Editing a minibinder against a phage head-tail connector protein

The target was the phage gp6-like head-tail connector protein from Hydrogenobacter.

Target sequence: MISVEEVKEFLKNADIPDAEVQKAISLAYGRFVRLTNIAPDESNPQHRQALIILAVLELASFINLYYRQNNAEFIRTKELTAEVERLLNLTPKGAVIWQTI

Starting binder sequence: SNEQEIQNQIAEIIEDFKFLILDVMEEYKDDPDSEIYEKLVDLLELVLKVQDDPEEIVEVMKIAAKILKESGLEEAFEQMKNLLEQLEELLKQ

Computed backbone of the complex, before any changes:
């Protein structure tokens, strides 16, 4: 399982409660399976990085909601989504491209 | 597990809805006078409170669509309408 520390290192200077990060990690694992129909291989660096980014995407609403108050970096969800697509060889997301089977 | 597949599709639509809000917020994040940004911040706060209830999310998505239409954001408005139609169709099942 990817760690809270790994997600926080990606976010740089994010002061997010560990409980919120752990919840985001759990959701990222579920979404990985929905997107790929396979279980993550945690020894695969591309799978690990995709999981970290999916967890960051789960946190993006929480982080960006307070962007102006906290001087935090605004999480650019389009760029992160594109990186997940590249890492996992997924069809780029359009209006309805990513559909769950 | 038809029920699980429908729940998975609902979850993905709600995620896409949140990302659409964030995409629009990003365009205005550095404009201190942006009324659109402030409306979407209030909307996103509401989404985070009710996101576990898909029927309440439908009502929030209608509010989002109205904000986008009144602000002249036609592409975002059309994307929001598409997501809303998909969610309403899933909830009929």
């Amino acid at each position: 399982m990817i760690s809270v520390e790994e997600v926080k290192e990606f976010l740089k200077n994010a002061d997010i409660p560990d409980a919120e990060v752990q919840k985001a990690i759990s959701l990222a694992y579920g979404r990985f399976v929905r997107l790929t129909n396979i279980a993550p291989d945690e020894s695969n660096p591309q799978h690990r990085q995709a999981l970290i980014i999916l967890a960051v995407l789960e946190l993006a609403s929480f982080i960006n909601l307070y962007y102006r108050q906290n001087n935090a970096e605004f999480i650019r969800t389009k760029e992160l989504t594109a990186e997940v697509e590249r890492l996992l060889n997924l069809t780029p997301k359009g209006a309805v491209i990513w559909q769950t089977i | 597990s038809n029920e699980q597949e429908i729940q998975n599709q609902i979850a993905e639509i709600i995620e896409d809805f949140k990302f659409l809000i964030l995409d629009v917020m990003e365009e205005y994040k550095d404009d201190p006078d942006s009324e659109i940004y402030e409306k979407l911040v209030d909307l996103l706060e509401l989404v985070l409170k009710v996101q576990d209830d898909p029927e309440e999310i439908v009502e929030v998505m209608k509010i989002a669509a109205k904000i986008l239409k009144e602000s002249g954001l036609e592409e975002a408005f059309e994307q929001m309408k598409n997501l809303l139609e998909q969610l309403e169709e899933l909830l009929k099942q």

Every structure here was computed, and every judgement of binding came from those models, not from measurement.

Step 1. The edits E12D and D16N fell in the binder's first helix, where Glu12 formed salt bridges with target Arg31 and Arg34, and Asp16 with target Lys93. Relative to the running best, at this point the starting design, predicted binding was about the same, and the pair was not kept. Asp12 still reached both arginines, while the neutral Asn16 traded its salt bridge for contact with target Trp98, including a hydrogen bond to its backbone. With some hydrogen bonds lost elsewhere, gains and losses may have cancelled.

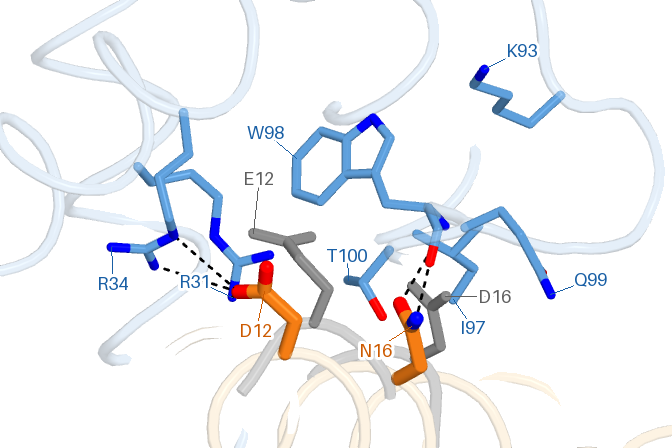
E12D and D16N near target Arg31, Arg34, Lys93 and Trp98, with old side chains in gray, new ones in orange and target residues in blue. Only one of the repeated predictions is pictured each time, with dashes for its possible hydrogen bonds; the description keeps to bonds found in a majority of the models.

Step 2. L48F enlarged a leucine in the binder's second helix that rested against target Ser61. The modelled complex was likely far looser than with the running best, and the edit was dropped. No reliable placement of the binder emerged, so the new contacts were unknown. A rigid aromatic ring may have been too bulky to lie so close to the target helix.

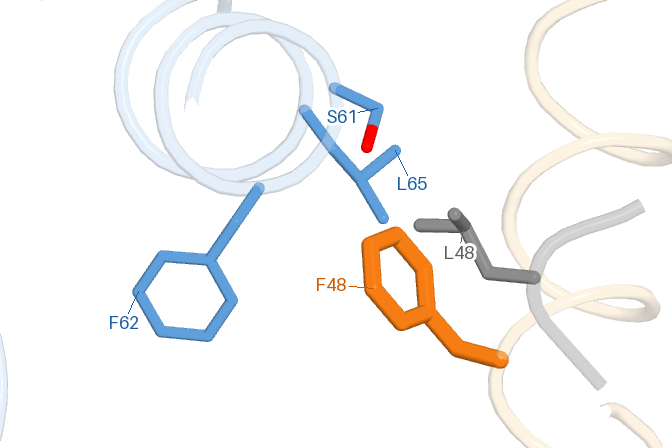
L48F beside target Ser61, Phe62 and Leu65.

Step 3. E12R reversed the charge facing target Arg31 and Arg34. K29L changed a lysine in the loop after the binder's first helix, which lay against target Tyr67 and Phe74 and hydrogen-bonded through the backbone to target Arg68. Predicted target engagement was reduced, and neither edit was retained. Arg12 lost the salt bridges and only grazed target Gln99, while Leu29 kept the aromatic contacts without the bond to Arg68. Repulsion between arginines was a plausible cause, but either edit could have contributed.

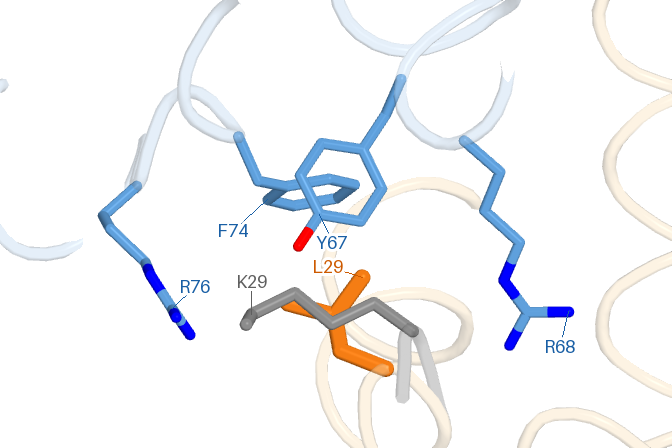
K29L among target Tyr67, Arg68, Phe74 and Arg76.

Step 4. E5I altered a first-helix residue with no lasting target contact, and K29M replaced the loop lysine beside target Tyr67, Arg68 and Phe74. Predicted binding deteriorated, and the running best stood. Ile5 also stayed clear of the target. Met29 touched target Phe74 and Arg76 but left Tyr67 and Arg68, and binder Asp30 lost its hydrogen bond to Tyr67. A disturbed loop could explain the result, although an indirect effect of Ile5 was not excluded.

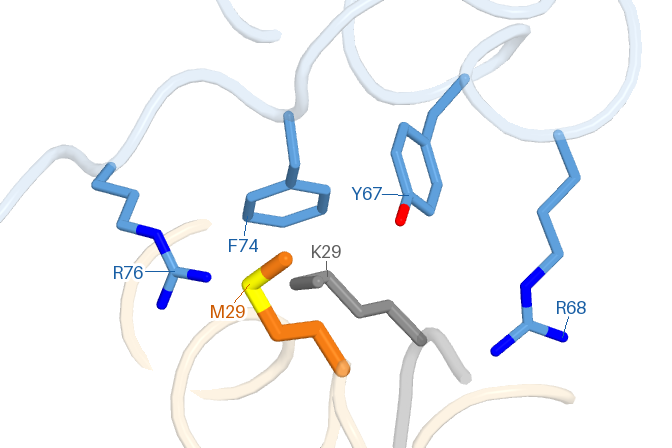
K29M with target Tyr67, Arg68, Phe74 and Arg76.

Step 5. K29Y and D30W put aromatic rings in place of the same lysine and the adjacent aspartate, which hydrogen-bonded to target Tyr67. The complex was predicted to be looser than with the running best, so both were discarded. Tyr29 made backbone hydrogen bonds to target Tyr67 and Arg68, but Trp30 found no stable partner. The binder settled in a different position, and its Asp16 parted from target Lys93. The two large rings together seemed a poor fit for the original arrangement.

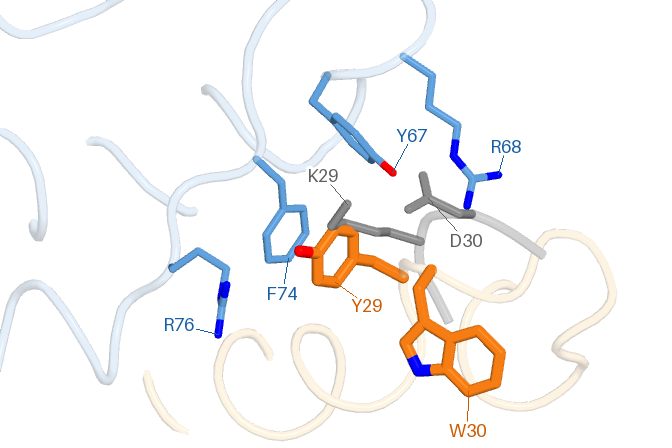
K29Y and D30W near target Tyr67, Arg68, Phe74 and Arg76.

Step 6. Y37L replaced a tyrosine in the binder's second helix that lay against target Arg68. Engagement in the model was reduced, and the tyrosine stayed. Leu37 only brushed target Tyr67 and Arg68, and binder Tyr28 and Lys29 lost their backbone hydrogen bonds to Arg68. An aromatic face suits an arginine side chain, and this one may have held Arg68 where the binder's backbone could reach it.

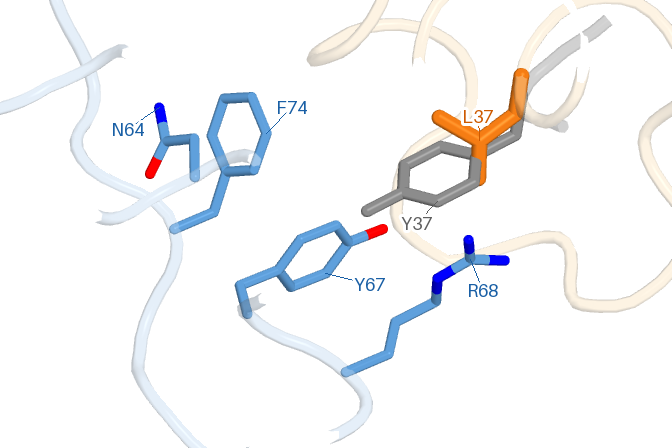
Y37L near target Asn64, Tyr67, Arg68 and Phe74.

Step 7. L44Y changed a second-helix leucine that nestled against target Ser61 and Leu65. Predicted binding deteriorated sharply, and the edit was set aside. The model could not dock this variant convincingly. As at position 48, an aromatic ring probably needed more room than the closely fitted helices allowed.

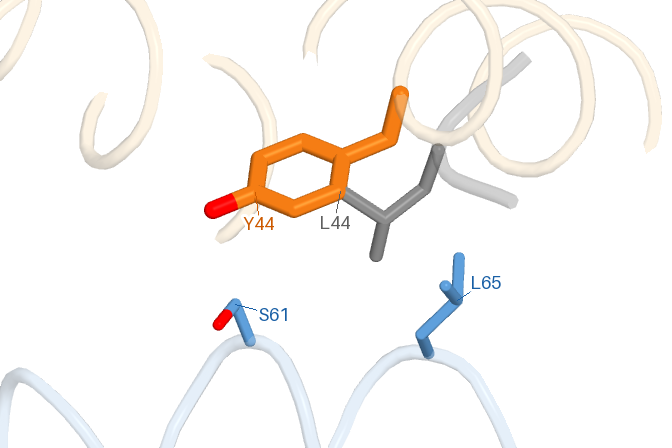
L44Y beside target Ser61 and Leu65.

Step 8. E26Q removed the charge from a glutamate late in the binder's first helix, which touched target Phe74 and formed a salt bridge with target Arg76. The modelled complex was likely about as tight as with the running best, which remained in place. Gln26 still lay against both residues without the salt bridge, and binder Lys29 now sat near the similarly charged Arg76. The side chain's shape apparently mattered more here than its charge.

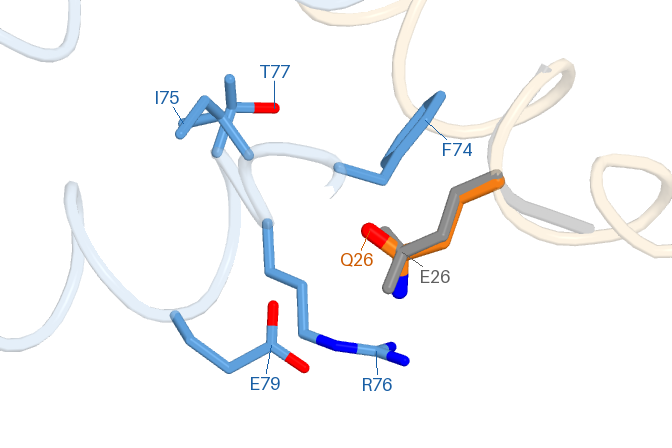
E26Q among target Phe74, Arg76 and Thr77.

Step 9. E12T shortened and neutralized the partner of target Arg31 and Arg34, while L22F enlarged a first-helix leucine seated against target Ala60, Ser61 and Asn64. Predicted engagement was greatly reduced, and the pair was dropped. Thr12 lost the salt bridges and merely skimmed target Ile97. Phe22 kept the leucine's neighbours and added target Thr77, but binder Asp23 lost its hydrogen bond to Thr77 and binder Leu44 left Ser61. Lost charge pairing, crowding by the ring, or both could have been responsible.

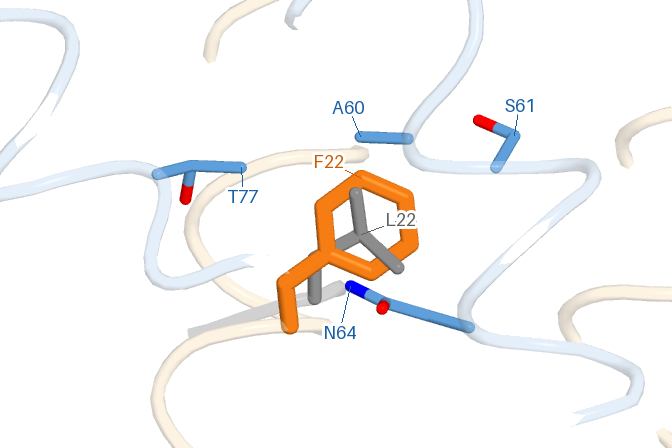
L22F with target Ala60, Ser61, Asn64 and Thr77.

Step 10. L22N made the residue facing target Ala60, Ser61 and Asn64 polar, and Y37A removed the ring beside target Arg68. Predicted binding fell steeply, and the pair was not carried forward. Asn22 hydrogen-bonded to Ser61 and Asn64, but Ala37 no longer held any contact. The binder moved on the target, and its loop lost hydrogen bonds to Tyr67 and Arg68. The resemblance to step 6 cast suspicion on the missing tyrosine, although this step could not separate the edits.

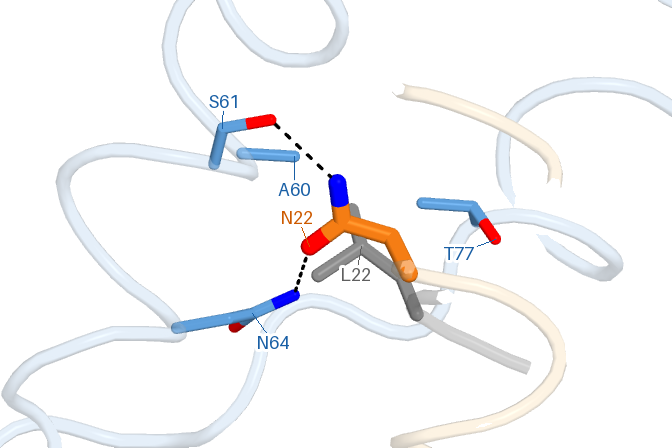
L22N with target Ala60, Ser61, Asn64 and Thr77.

Step 11. N8E added a charge to the first-helix residue touching target Arg34, and L44Y again replaced the leucine against target Ser61 and Leu65. The complex was expected to be far looser than with the running best, and both edits were discarded. No trustworthy bound structure resulted. Because L44Y alone had done the same, little could be learned here about Glu8.

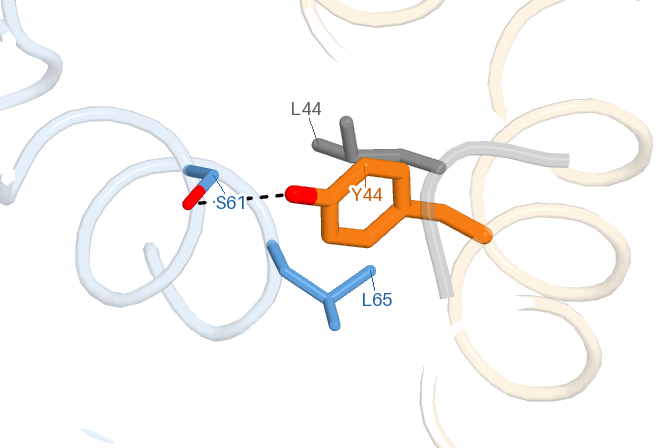
L44Y next to target Ser61 and Leu65.

Step 12. E27D shortened a first-helix glutamate with no persistent target contact, and E45K reversed the charge of a second-helix residue lying against target Leu65. Predicted engagement improved, and this design became the running best. Asp27 stayed off the target and Lys45 still lay against Leu65, while binder Ala11 gained contact with target Arg34 and binder Val41 with Leu65. The helices may have seated more closely, but the edited residues' own contacts did not explain the gain, and neither edit could be credited alone.

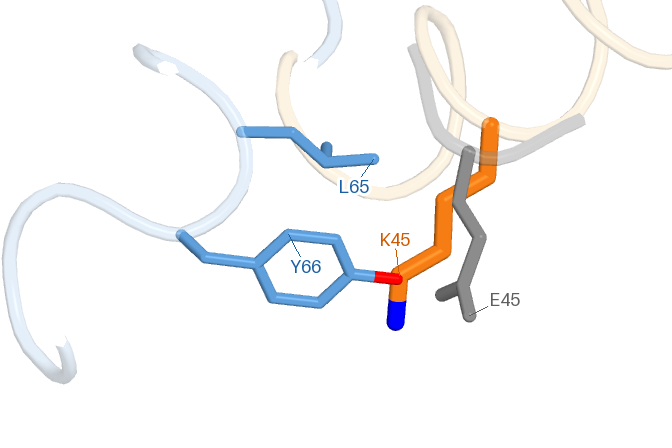
E45K beside target Leu65 and Tyr66.

Step 13. N8E, this time alone, replaced the asparagine touching target Arg34. Relative to the new running best, predicted binding deteriorated severely, and Asn8 was kept. The model gave no dependable arrangement of the complex. A glutamate near an arginine might have been expected to pair with it, and the known contacts did not account for the loss.

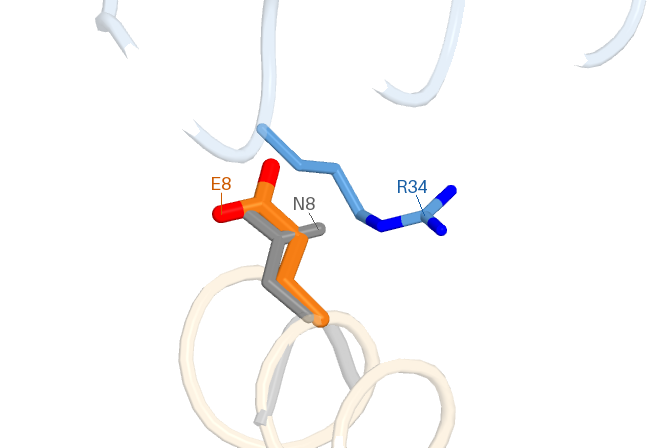
N8E near target Arg34, with the variant laid onto the earlier design's pose.

Step 14. K29Y, now on its own, replaced the loop lysine that met target Tyr67, Arg68 and Phe74. The modelled complex was likely much looser than with the running best, and the edit was dropped. Tyr29 kept those partners and added hydrogen bonds to target Tyr67 and Arg76. Farther away, however, binder Asn8 and Ala11 left target Arg34, and binder Glu12 lost a salt bridge that the running best made with target Lys93. The richer local contacts may have come at the cost of the first helix's seating.

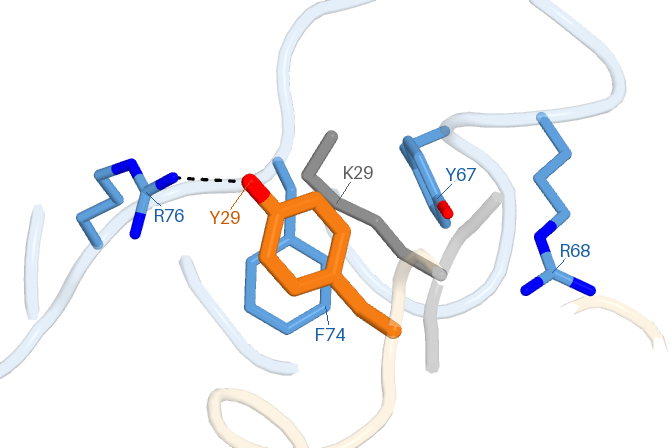
K29Y among target Tyr67, Arg68, Phe74 and Arg76.

Step 15. M25N put a short polar side chain in place of a first-helix methionine that lay against target Phe74. Predicted engagement was drastically reduced, and the methionine stayed. The binder could not be positioned with confidence. Methionine's flexible, nonpolar chain suits an aromatic ring, and asparagine probably could not cover that surface.

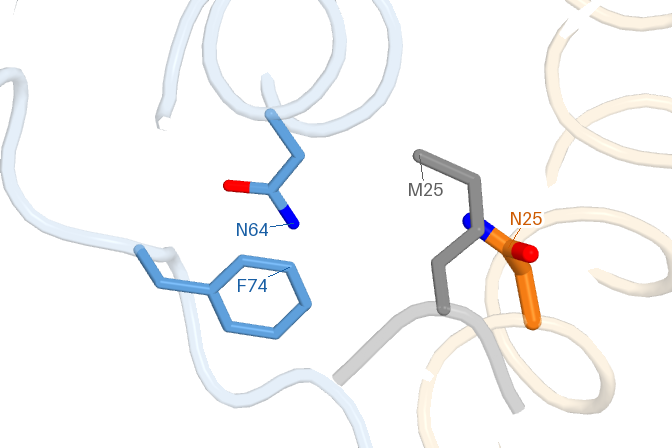
M25N near target Asn64 and Phe74.

Step 16. L22N, without a companion edit, replaced the leucine that in the running best touched target Ala60, Ser61, Asn64 and Thr77. Predicted binding improved, and the variant became the running best. Asn22 hydrogen-bonded to Ser61 and Asn64 and stayed against Thr77, while binder Met25 gained contact with Asn64. The amide seemingly satisfied polar groups that leucine could only cover. This also pointed to Y37A as the likelier problem in step 10, although the background had since changed.

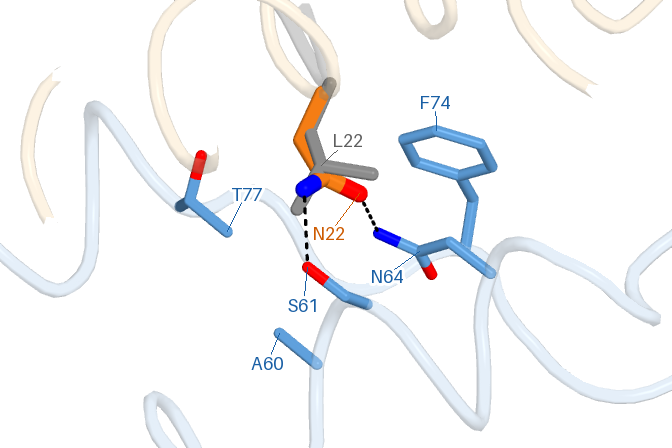
L22N among target Ala60, Ser61, Asn64, Phe74 and Thr77.

Step 17. Q9A trimmed a first-helix residue with no regular target contact. K29M replaced the loop lysine, which by now hydrogen-bonded to target Tyr67 as well as Arg68, touched Phe74 and sat near the positive Arg76. The complex was predicted to be far looser than with the running best, and neither edit was kept. Ala9 remained out of contact, and Met29 kept the nonpolar contacts and the backbone bond to Arg68 but lost the bond to Tyr67. The binder was displaced, its Asn8 leaving target Arg34 and its Glu12 losing target Arg31 and Lys93. Lys29 may have helped to orient the whole binder, though Q9A could have contributed.

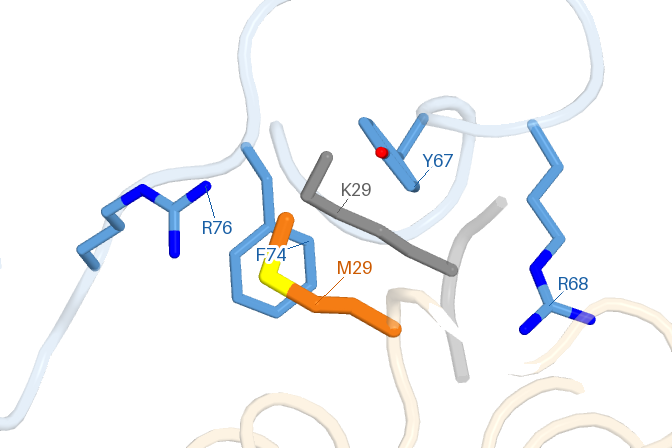
K29M beside target Tyr67, Arg68, Phe74 and Arg76.

The best design overall came from step 16 and carried L22N, E27D and E45K. Its interface was modelled with confidence, and its predicted binding was far better than that of the starting design.

Final binder sequence: SNEQEIQNQIAEIIEDFKFLINDVMEDYKDDPDSEIYEKLVDLLKLVLKVQDDPEEIVEVMKIAAKILKESGLEEAFEQMKNLLEQLEELLKQ

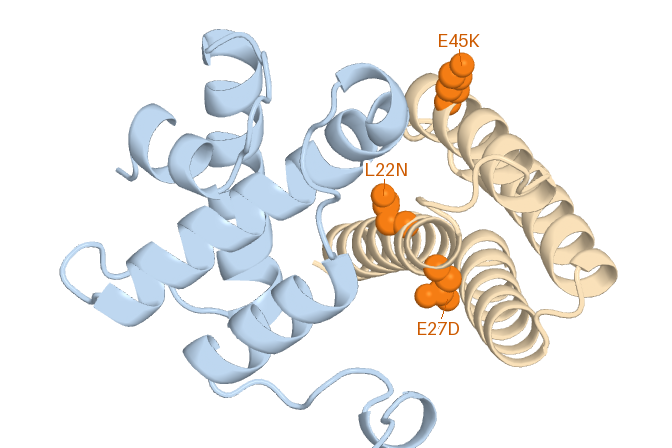
The whole final complex, with the target in pale blue, the binder in pale orange and the side chains that differ from the start as orange spheres.

The predictions favored a binder whose first helix offered acidic side chains to target Arg31, Arg34 and Lys93. Designs with glutamate or aspartate at binder position 12 fared better than those with arginine or threonine, though each substitution there came with another edit. Nearby, asparagine was preferred to glutamate at position 8. In the middle of that helix, the models favored a small hydrogen-bonding amide at 22 for target Ser61 and Asn64, and nonpolar methionine at 25 for target Phe74. Phe19, never varied, lay against target Arg31, Leu57 and Thr77, while the charges at 16 and 26 appeared dispensable.

Around target Tyr67 and Arg68, the predictions favored lysine at binder position 29, where every design with a replacement fared worse, and an aromatic tyrosine at 37. Against target Ser61 and Leu65, they favored leucines at 44 and 48, with Lys45 helpful only so far as its pairing with Asp27 showed. The changes they most clearly disfavored were aromatic bulk at 29, 44 or 48, a short polar residue at 25, glutamate at 8 and removal of the ring at 37.